User: The target is a GCN5-related N-acetyltransferase from Frankiaceae: MVVDVGLVFHVRRITPGDAERLRDVRLAALADAPGSFWQTLAAESARPDADWRARASRNSAGDAHATFLLEQDDTTVGGSVPASDSTPTGDSASTGMVDVYRPSRAPEFRELAAMWVAPAARGTGAADALLDAAVNWARAVGAIGVRLWVVPTNTAAVRLYARHGFERAGDPELDADDGAGKSYMPMLLALDEKAAALPTFVTRALAPWTDEST

The starting binder is this nanobody: QVQLVESGGGLVQAGGSLRLSCAASGRTSSIYAMGWFRRAPGKEREFVATIILWFRWRFYTDSVKGRFTISRDHAKNTVSLQMNSLRPEDTAVYYCAARVPVDDDPPSDFEDYWGQGTRVTVSA

Backbone model:
């Protein structure tokens, strides 16, 4: 009798040594779903290697920026327990990612960006695990909420965020949706119940005009 | 680099309406968002409404939801605030503001531009 062990995955925070892995997964995301992201494949492809090293290093530690990578285990089937080799292989590409960072004008919040899961990993719970890691990190660093921007026609992403408690805020522009550009829908997740009860919660999260400018 | 000129303020009785307009000029192609703030006598300037031009989305402070509408006129490069069911507590100087990103991608820091303000007085 052959015991079939399905594919498994794990989510981990990026390390400074992951610059090439970050570049590869980011470019794969833009190639796969260019309509889901503000940045373009052409612009990101043109970034120098030093940029990717700086991003990986910055996002690997601290409470202002983080990147989480989705890794697929290379677990062997056949009665072996791979406890002694729990790290990803050096040849494996990450199959998903998410960025989470502190917006400069809303520092009590964290923002999700660059959320992507490779087609082969969709429908496996991998996107949920990636989002959980980002939200858990935001909670651990003391954020009162998490915000994101999503194209409303990306119904899979909207459903993912909704089942994790994100809620739509604001309204679409009245006269503008003539197809000339992307329309983004903001969604918010409250992490601090006390802050969320205040009438200013949404405007603090989404209208980054809470600081005085001169 | 960006200049903003408000118009449409004045005196109105409670329950009445006013429409504020803000014309932007200069390097307007880079504007990320435009919005309205207000300062009542003796109070700090507070957020009223914004339209995020890049994302084509609008937000309002809670006290004006359902009464105020922000909109954009693409042809005139203007943003308007339609203010209905006005109350005495809406009395303030209203400022137009524009937010321009310091870099193009992604917007992580901004430079803000302000108009000189237009006075709205709502009498009982």

How does it sit on the target?

Advisor: Its CDR2 loop lies against target Trp149, Tyr184 and the acidic loop around Glu173. CDR3 reaches target Arg47 and Arg105, and joins framework Phe37 against target Trp209. Numbering is sequential along each chain, not by an antibody scheme. All the complexes are models, so structures and outcomes alike are computed, not measured.

User: What happens with binder Trp57 to Phe and Ser108 to Asn?

Advisor: The pair is predicted to be beneficial and becomes the baseline. In CDR2, Phe57 covers less of the target than tryptophan but still touches Trp149 and Pro186. In CDR3, Asn108 adds packing against target Tyr101 and Pro103 and hydrogen bonds to the Arg102 and Ser104 backbone. The pose also shifts, and neither edit can be credited alone.

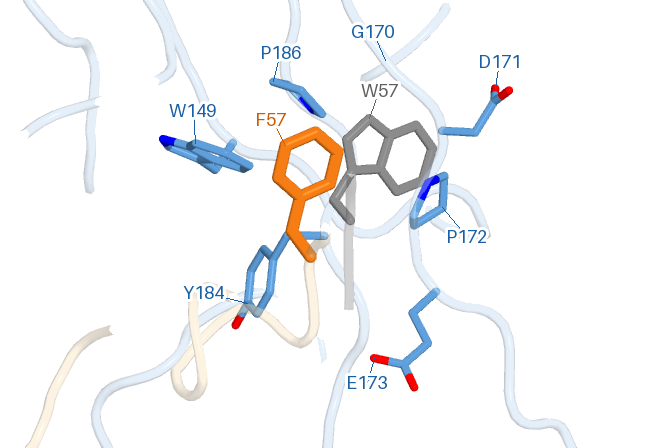
Trp57 to Phe, old side chain gray and new orange, with target Trp149, Asp171 and Pro186 in blue. Only one of the repeated predictions is pictured each time, with dashes for its possible hydrogen bonds; only those that persist from model to model count as bonds in the text.

User: And taking Phe57 to Val?

Advisor: The predicted effect is strongly positive, and the edit is kept. Valine retains target Trp149 and trades Gly170, Asp171 and Pro186 for Pro172 and Leu174. Binder Arg56 and Arg58 now pair backbone to backbone with target Asp175 and Glu173. The smaller side chain may let the two loops settle together.

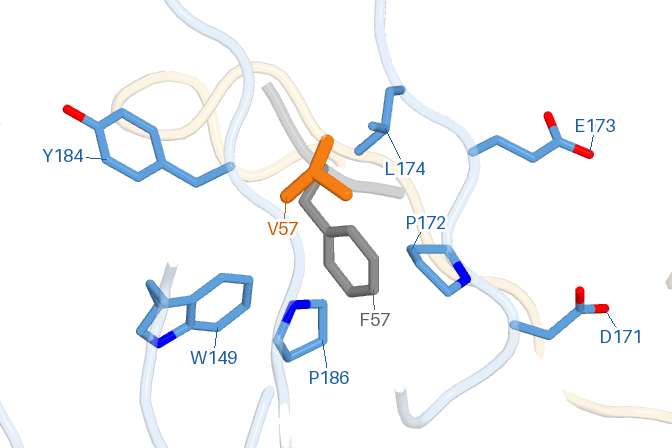
Phe57 to Val, beside target Trp149, Pro172 and Leu174.

User: What about Arg99 to Leu in CDR3?

Advisor: This mutant is computed to be favorable and becomes the baseline. Arginine hydrogen bonds to the target's Pro208 backbone but sits near its Arg105. Leucine rests against target Pro208 and Trp209, probably helping by removing the repulsion between positive charges.

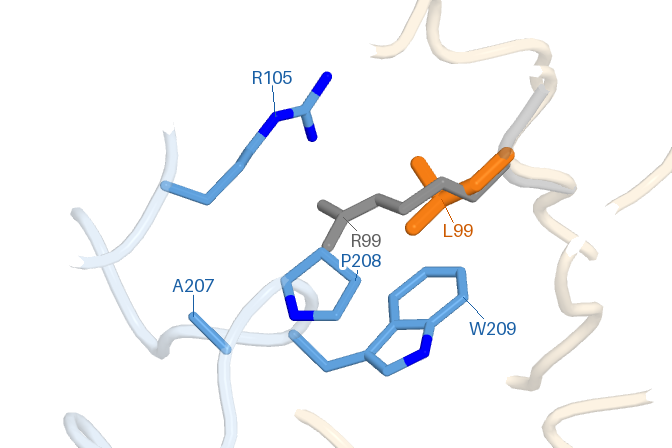
Arg99 to Leu, with target Arg105, Pro208 and Trp209.

User: How does Arg56 to Glu fare?

Advisor: It is predicted to be strongly deleterious. This CDR2 arginine forms salt bridges with target Asp175 and Asp178 and lies along Gly181 to Ser183. Glutamate keeps the backbone hydrogen bonds but puts negative charge beside both aspartates, likely turning attraction into repulsion.

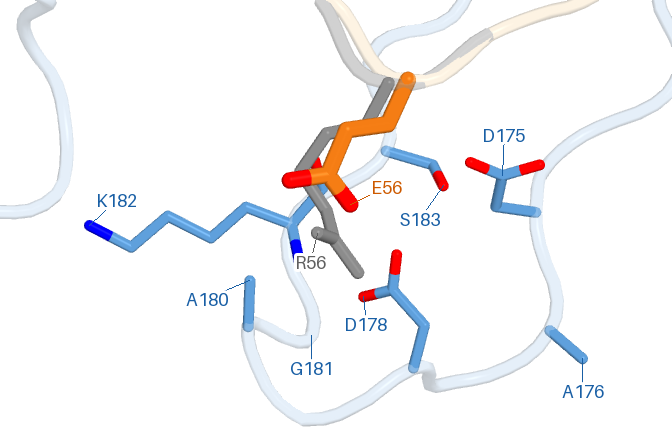
Arg56 to Glu, near target Asp175, Asp178 and Ser183.

User: What does Ala97 to Ser do?

Advisor: The edit is predicted to be neutral, so the baseline stands. Both residues touch target Trp209 from the base of CDR3. Serine adds a hydrogen bond to it, which may only repay the cost of taking a hydroxyl out of water.

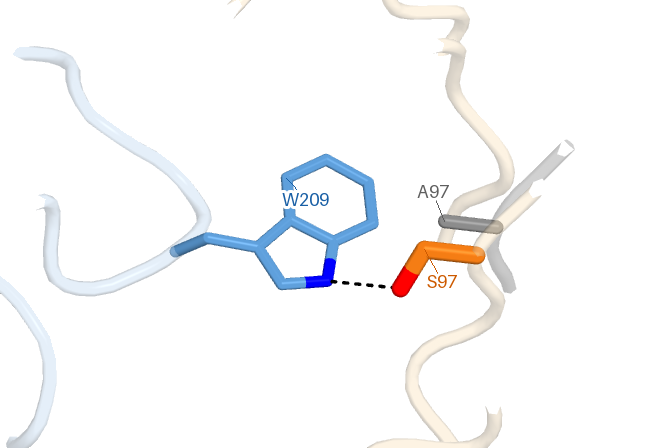
Ala97 to Ser, next to target Trp209.

User: And Phe110 to Tyr in CDR3?

Advisor: Its predicted effect is negative. Tyrosine keeps the backbone hydrogen bond to target Arg105 and adds packing there, while binder Ala33 loses touch with target Trp209. These contacts do not clearly explain the decline.

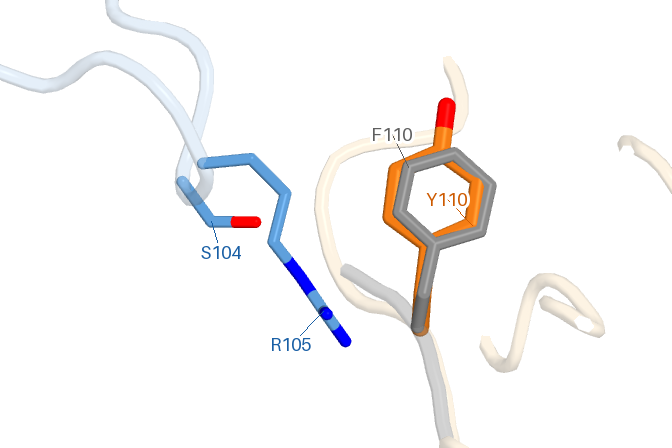
Phe110 to Tyr, with target Ser104 and Arg105.

User: What if Arg56 to Gly comes with Pro106 to Val?

Advisor: Together they are computed to be highly unfavorable. Glycine preserves the backbone hydrogen bonds but gives up arginine's packing and its salt bridges to target Asp175 and Asp178. In CDR3, valine touches target Tyr101 as proline does. Losing arginine is a plausible cause, given the glutamate mutant, but the two edits are not separated.

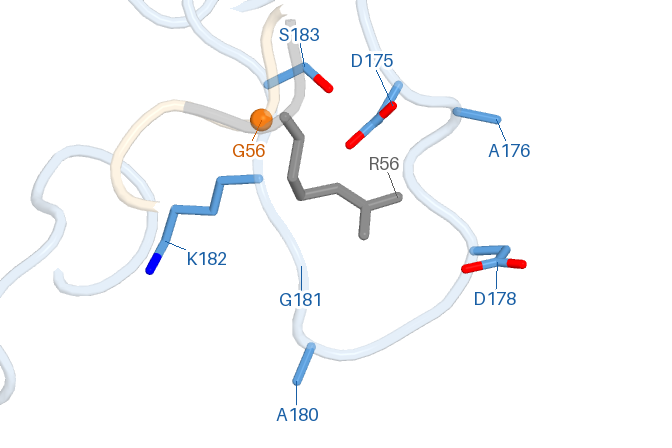
Arg56 to Gly, near target Asp175, Asp178 and Lys182.

User: How about Val57 to Lys with Phe110 to Leu?

Advisor: The predicted effect is strongly negative. In the baseline, Val57 nestles among target Trp149, Pro172 and Leu174, and the Phe110 backbone bonds to target Arg105. The mutant cannot be placed reliably, so its contacts are unknown. A charge in that nonpolar patch could be costly, though either edit may contribute.

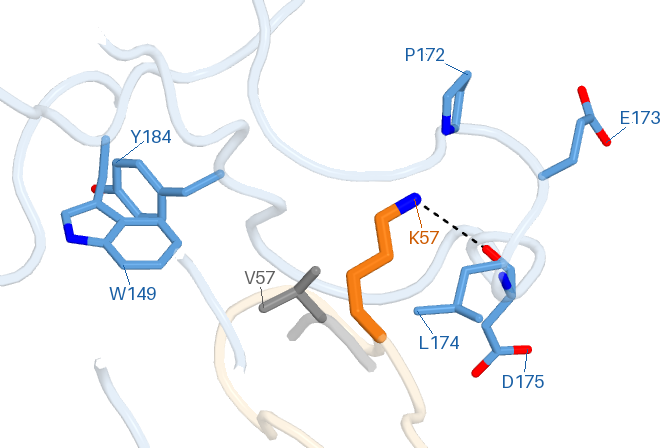
Val57 to Lys, with target Trp149, Pro172 and Leu174.

User: And Ala33 to Ile with Phe59 to Lys?

Advisor: This pair is predicted to be severely deleterious. Ala33 in CDR1 touches target Trp209, while Phe59 in CDR2 covers a patch including target Trp149, Pro186 and Leu206. No dependable pose emerges for the mutant. Isoleucine might crowd the tryptophan, lysine might bury a charge, or both.

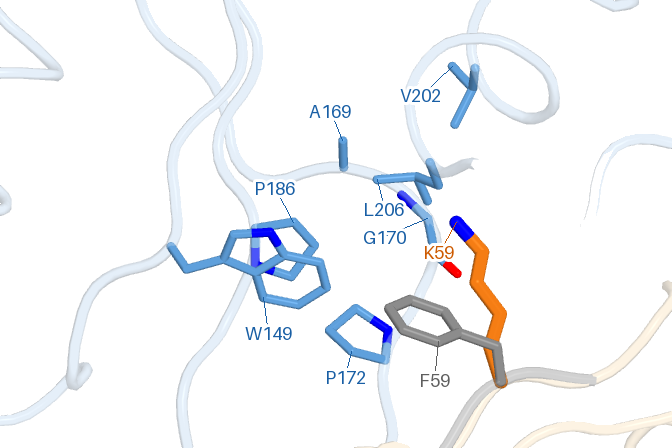
Phe59 to Lys, laid onto the baseline pose, with target Trp149, Pro186 and Leu206.

User: What comes of Asp112 to Ile in CDR3?

Advisor: It is computed to be very unfavorable. Aspartate's salt bridge to target Arg105 gives way to packing against Trp209, and binder Tyr60 loses its hydrogen bond to target Glu173. Extra nonpolar contact apparently cannot replace the charge pair.

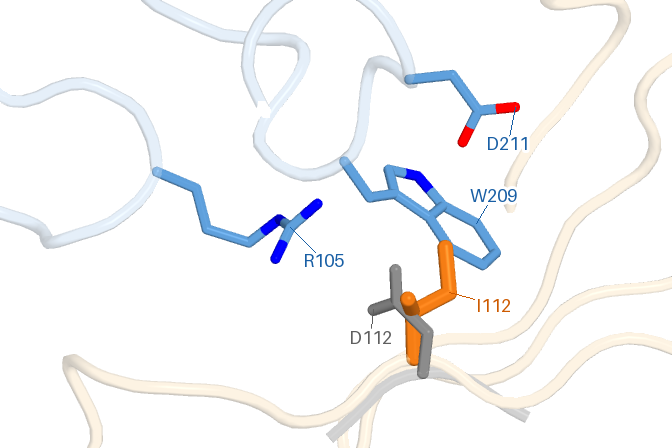
Asp112 to Ile, beside target Arg105 and Trp209.

User: What about Pro106 to Leu?

Advisor: The predicted effect is negligible, and proline stays. Either residue lies against target Tyr101. Nearby, binder Asn108 exchanges some hydrogen bonds for others, including one to target His65, so gains and losses may cancel.

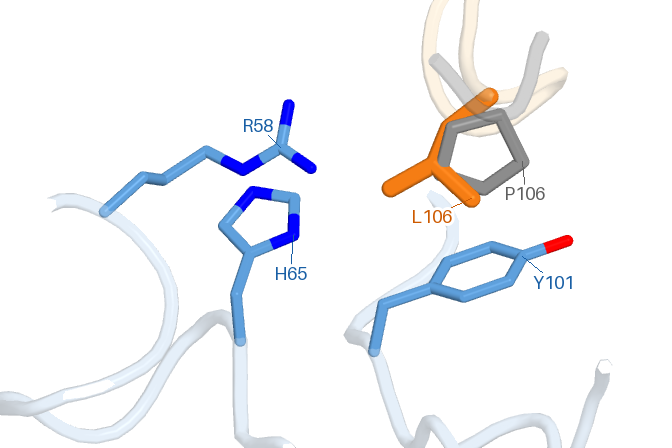
Pro106 to Leu, with target His65 and Tyr101.

User: And Asp104 to Gln in CDR3?

Advisor: This is predicted to be neutral, leaving the baseline unchanged. Aspartate forms a salt bridge with target Arg47, which glutamine only grazes. That bridge seems to add little, perhaps because water competes for both charges.

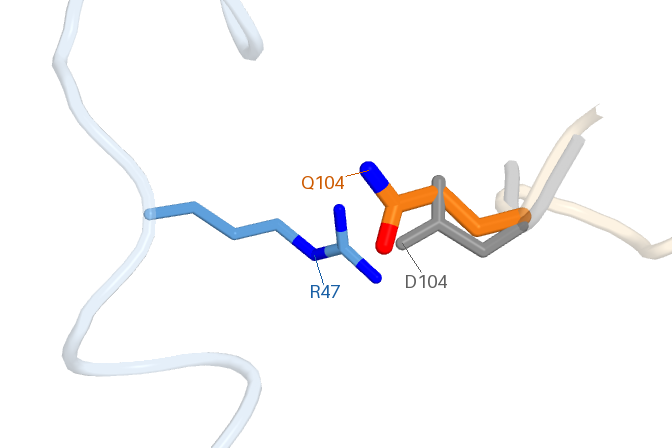
Asp104 to Gln, next to target Arg47.

User: How does Leu99 to Asn compare?

Advisor: It is computed to be about equal, so leucine remains. Asparagine still touches target Trp209 and swaps packing against Pro208 for a hydrogen bond to its backbone. This suggests that shedding arginine's charge matters more here than being hydrophobic.

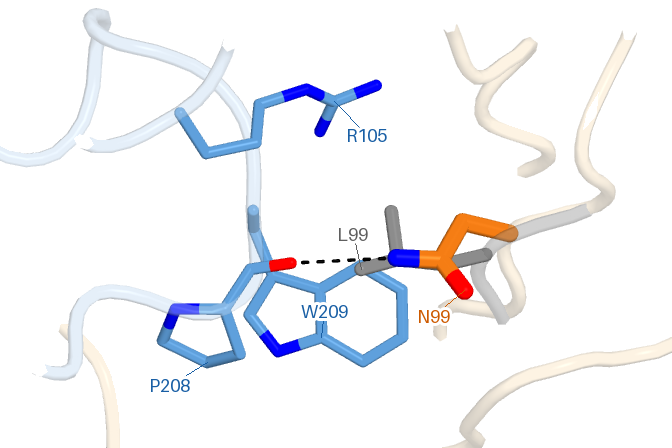
Leu99 to Asn, near target Arg105, Pro208 and Trp209.

User: What does Thr50 to Ile do in CDR2?

Advisor: The mutant is predicted to be neutral and is not carried forward. Threonine contacts target Trp209, whereas isoleucine just brushes Leu206. Binder Ala33 also parts from target Trp209, so these contacts appear dispensable.

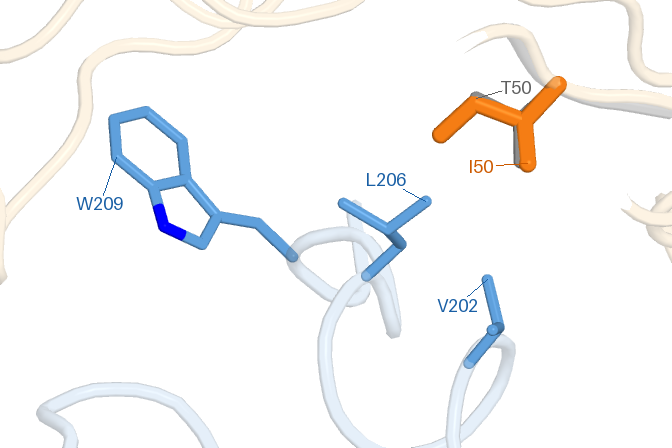
Thr50 to Ile, with target Leu206 and Trp209.

User: And Phe55 to Asp, also in CDR2?

Advisor: The predicted effect is large and negative. Phenylalanine presses against target Trp149 and Tyr184 and pairs its backbone with the latter. With aspartate, the binder has no trustworthy placement. A short, charged side chain is probably a poor partner for those aromatic rings.

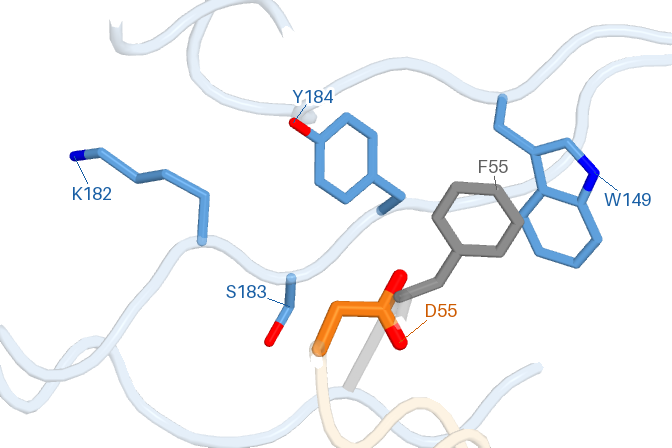
Phe55 to Asp, laid onto the baseline pose, with target Trp149 and Tyr184.

User: What happens with Asp105 to Trp in CDR3?

Advisor: It is computed to be neutral, and aspartate stays. The salt bridge to target Arg55 and a backbone hydrogen bond to target Arg58 disappear, while tryptophan settles against target Gln39 and Ala113. The new packing may offset the lost polar contacts.

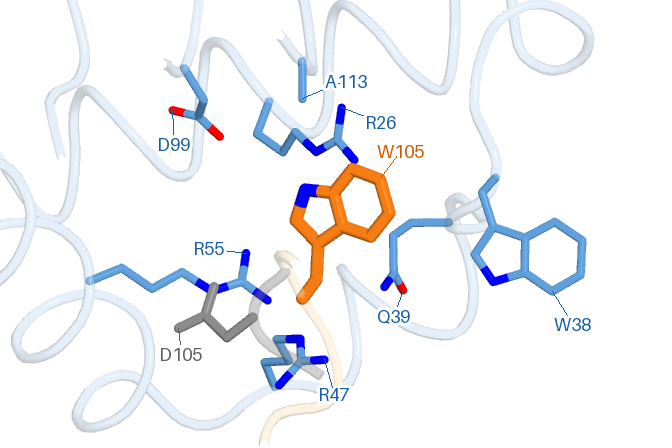
Asp105 to Trp, among target Gln39, Arg55 and Ala113.

User: Which design is best overall?

Advisor: The baseline carrying Trp57 to Val, Arg99 to Leu and Ser108 to Asn is predicted to be far more favorable than the start, with a confidently modelled interface. Its sequence is: QVQLVESGGGLVQAGGSLRLSCAASGRTSSIYAMGWFRRAPGKEREFVATIILWFRVRFYTDSVKGRFTISRDHAKNTVSLQMNSLRPEDTAVYYCAALVPVDDDPPNDFEDYWGQGTRVTVSA

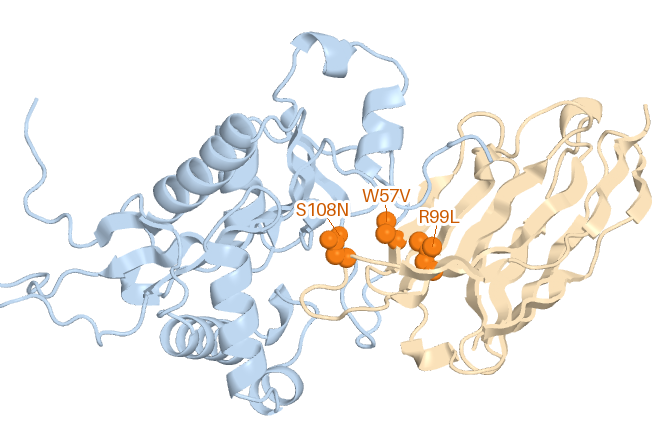
The whole final complex, target pale blue and binder pale orange, with side chains that differ from the start as orange spheres.

User: What does this target want from a binder?

Advisor: The predictions favor a CDR2 that pairs its backbone with the target's acidic loop and covers the nonpolar surface around target Trp149. On the binder, that means aromatic Phe55, compact Val57 and probably Phe59, with positive Arg56 facing target Asp175 and Asp178.

In CDR3, they favor respecting the charge of target Arg105, with an acid at binder position 112 and an uncharged residue at 99. Phenylalanine is preferred to tyrosine at 110. Asn108 adds hydrogen bonds, though its own contribution is never isolated. Binder positions 50, 97, 104, 105 and 106 each tolerate the single edit tried, without predicted gain.

The models argue against bulky rings at binder position 57, an acid at 55 or 56, arginine at 99 and losing the salt bridge at 112. Lysine at 57 or 59 also looks risky, although each appears only alongside another edit.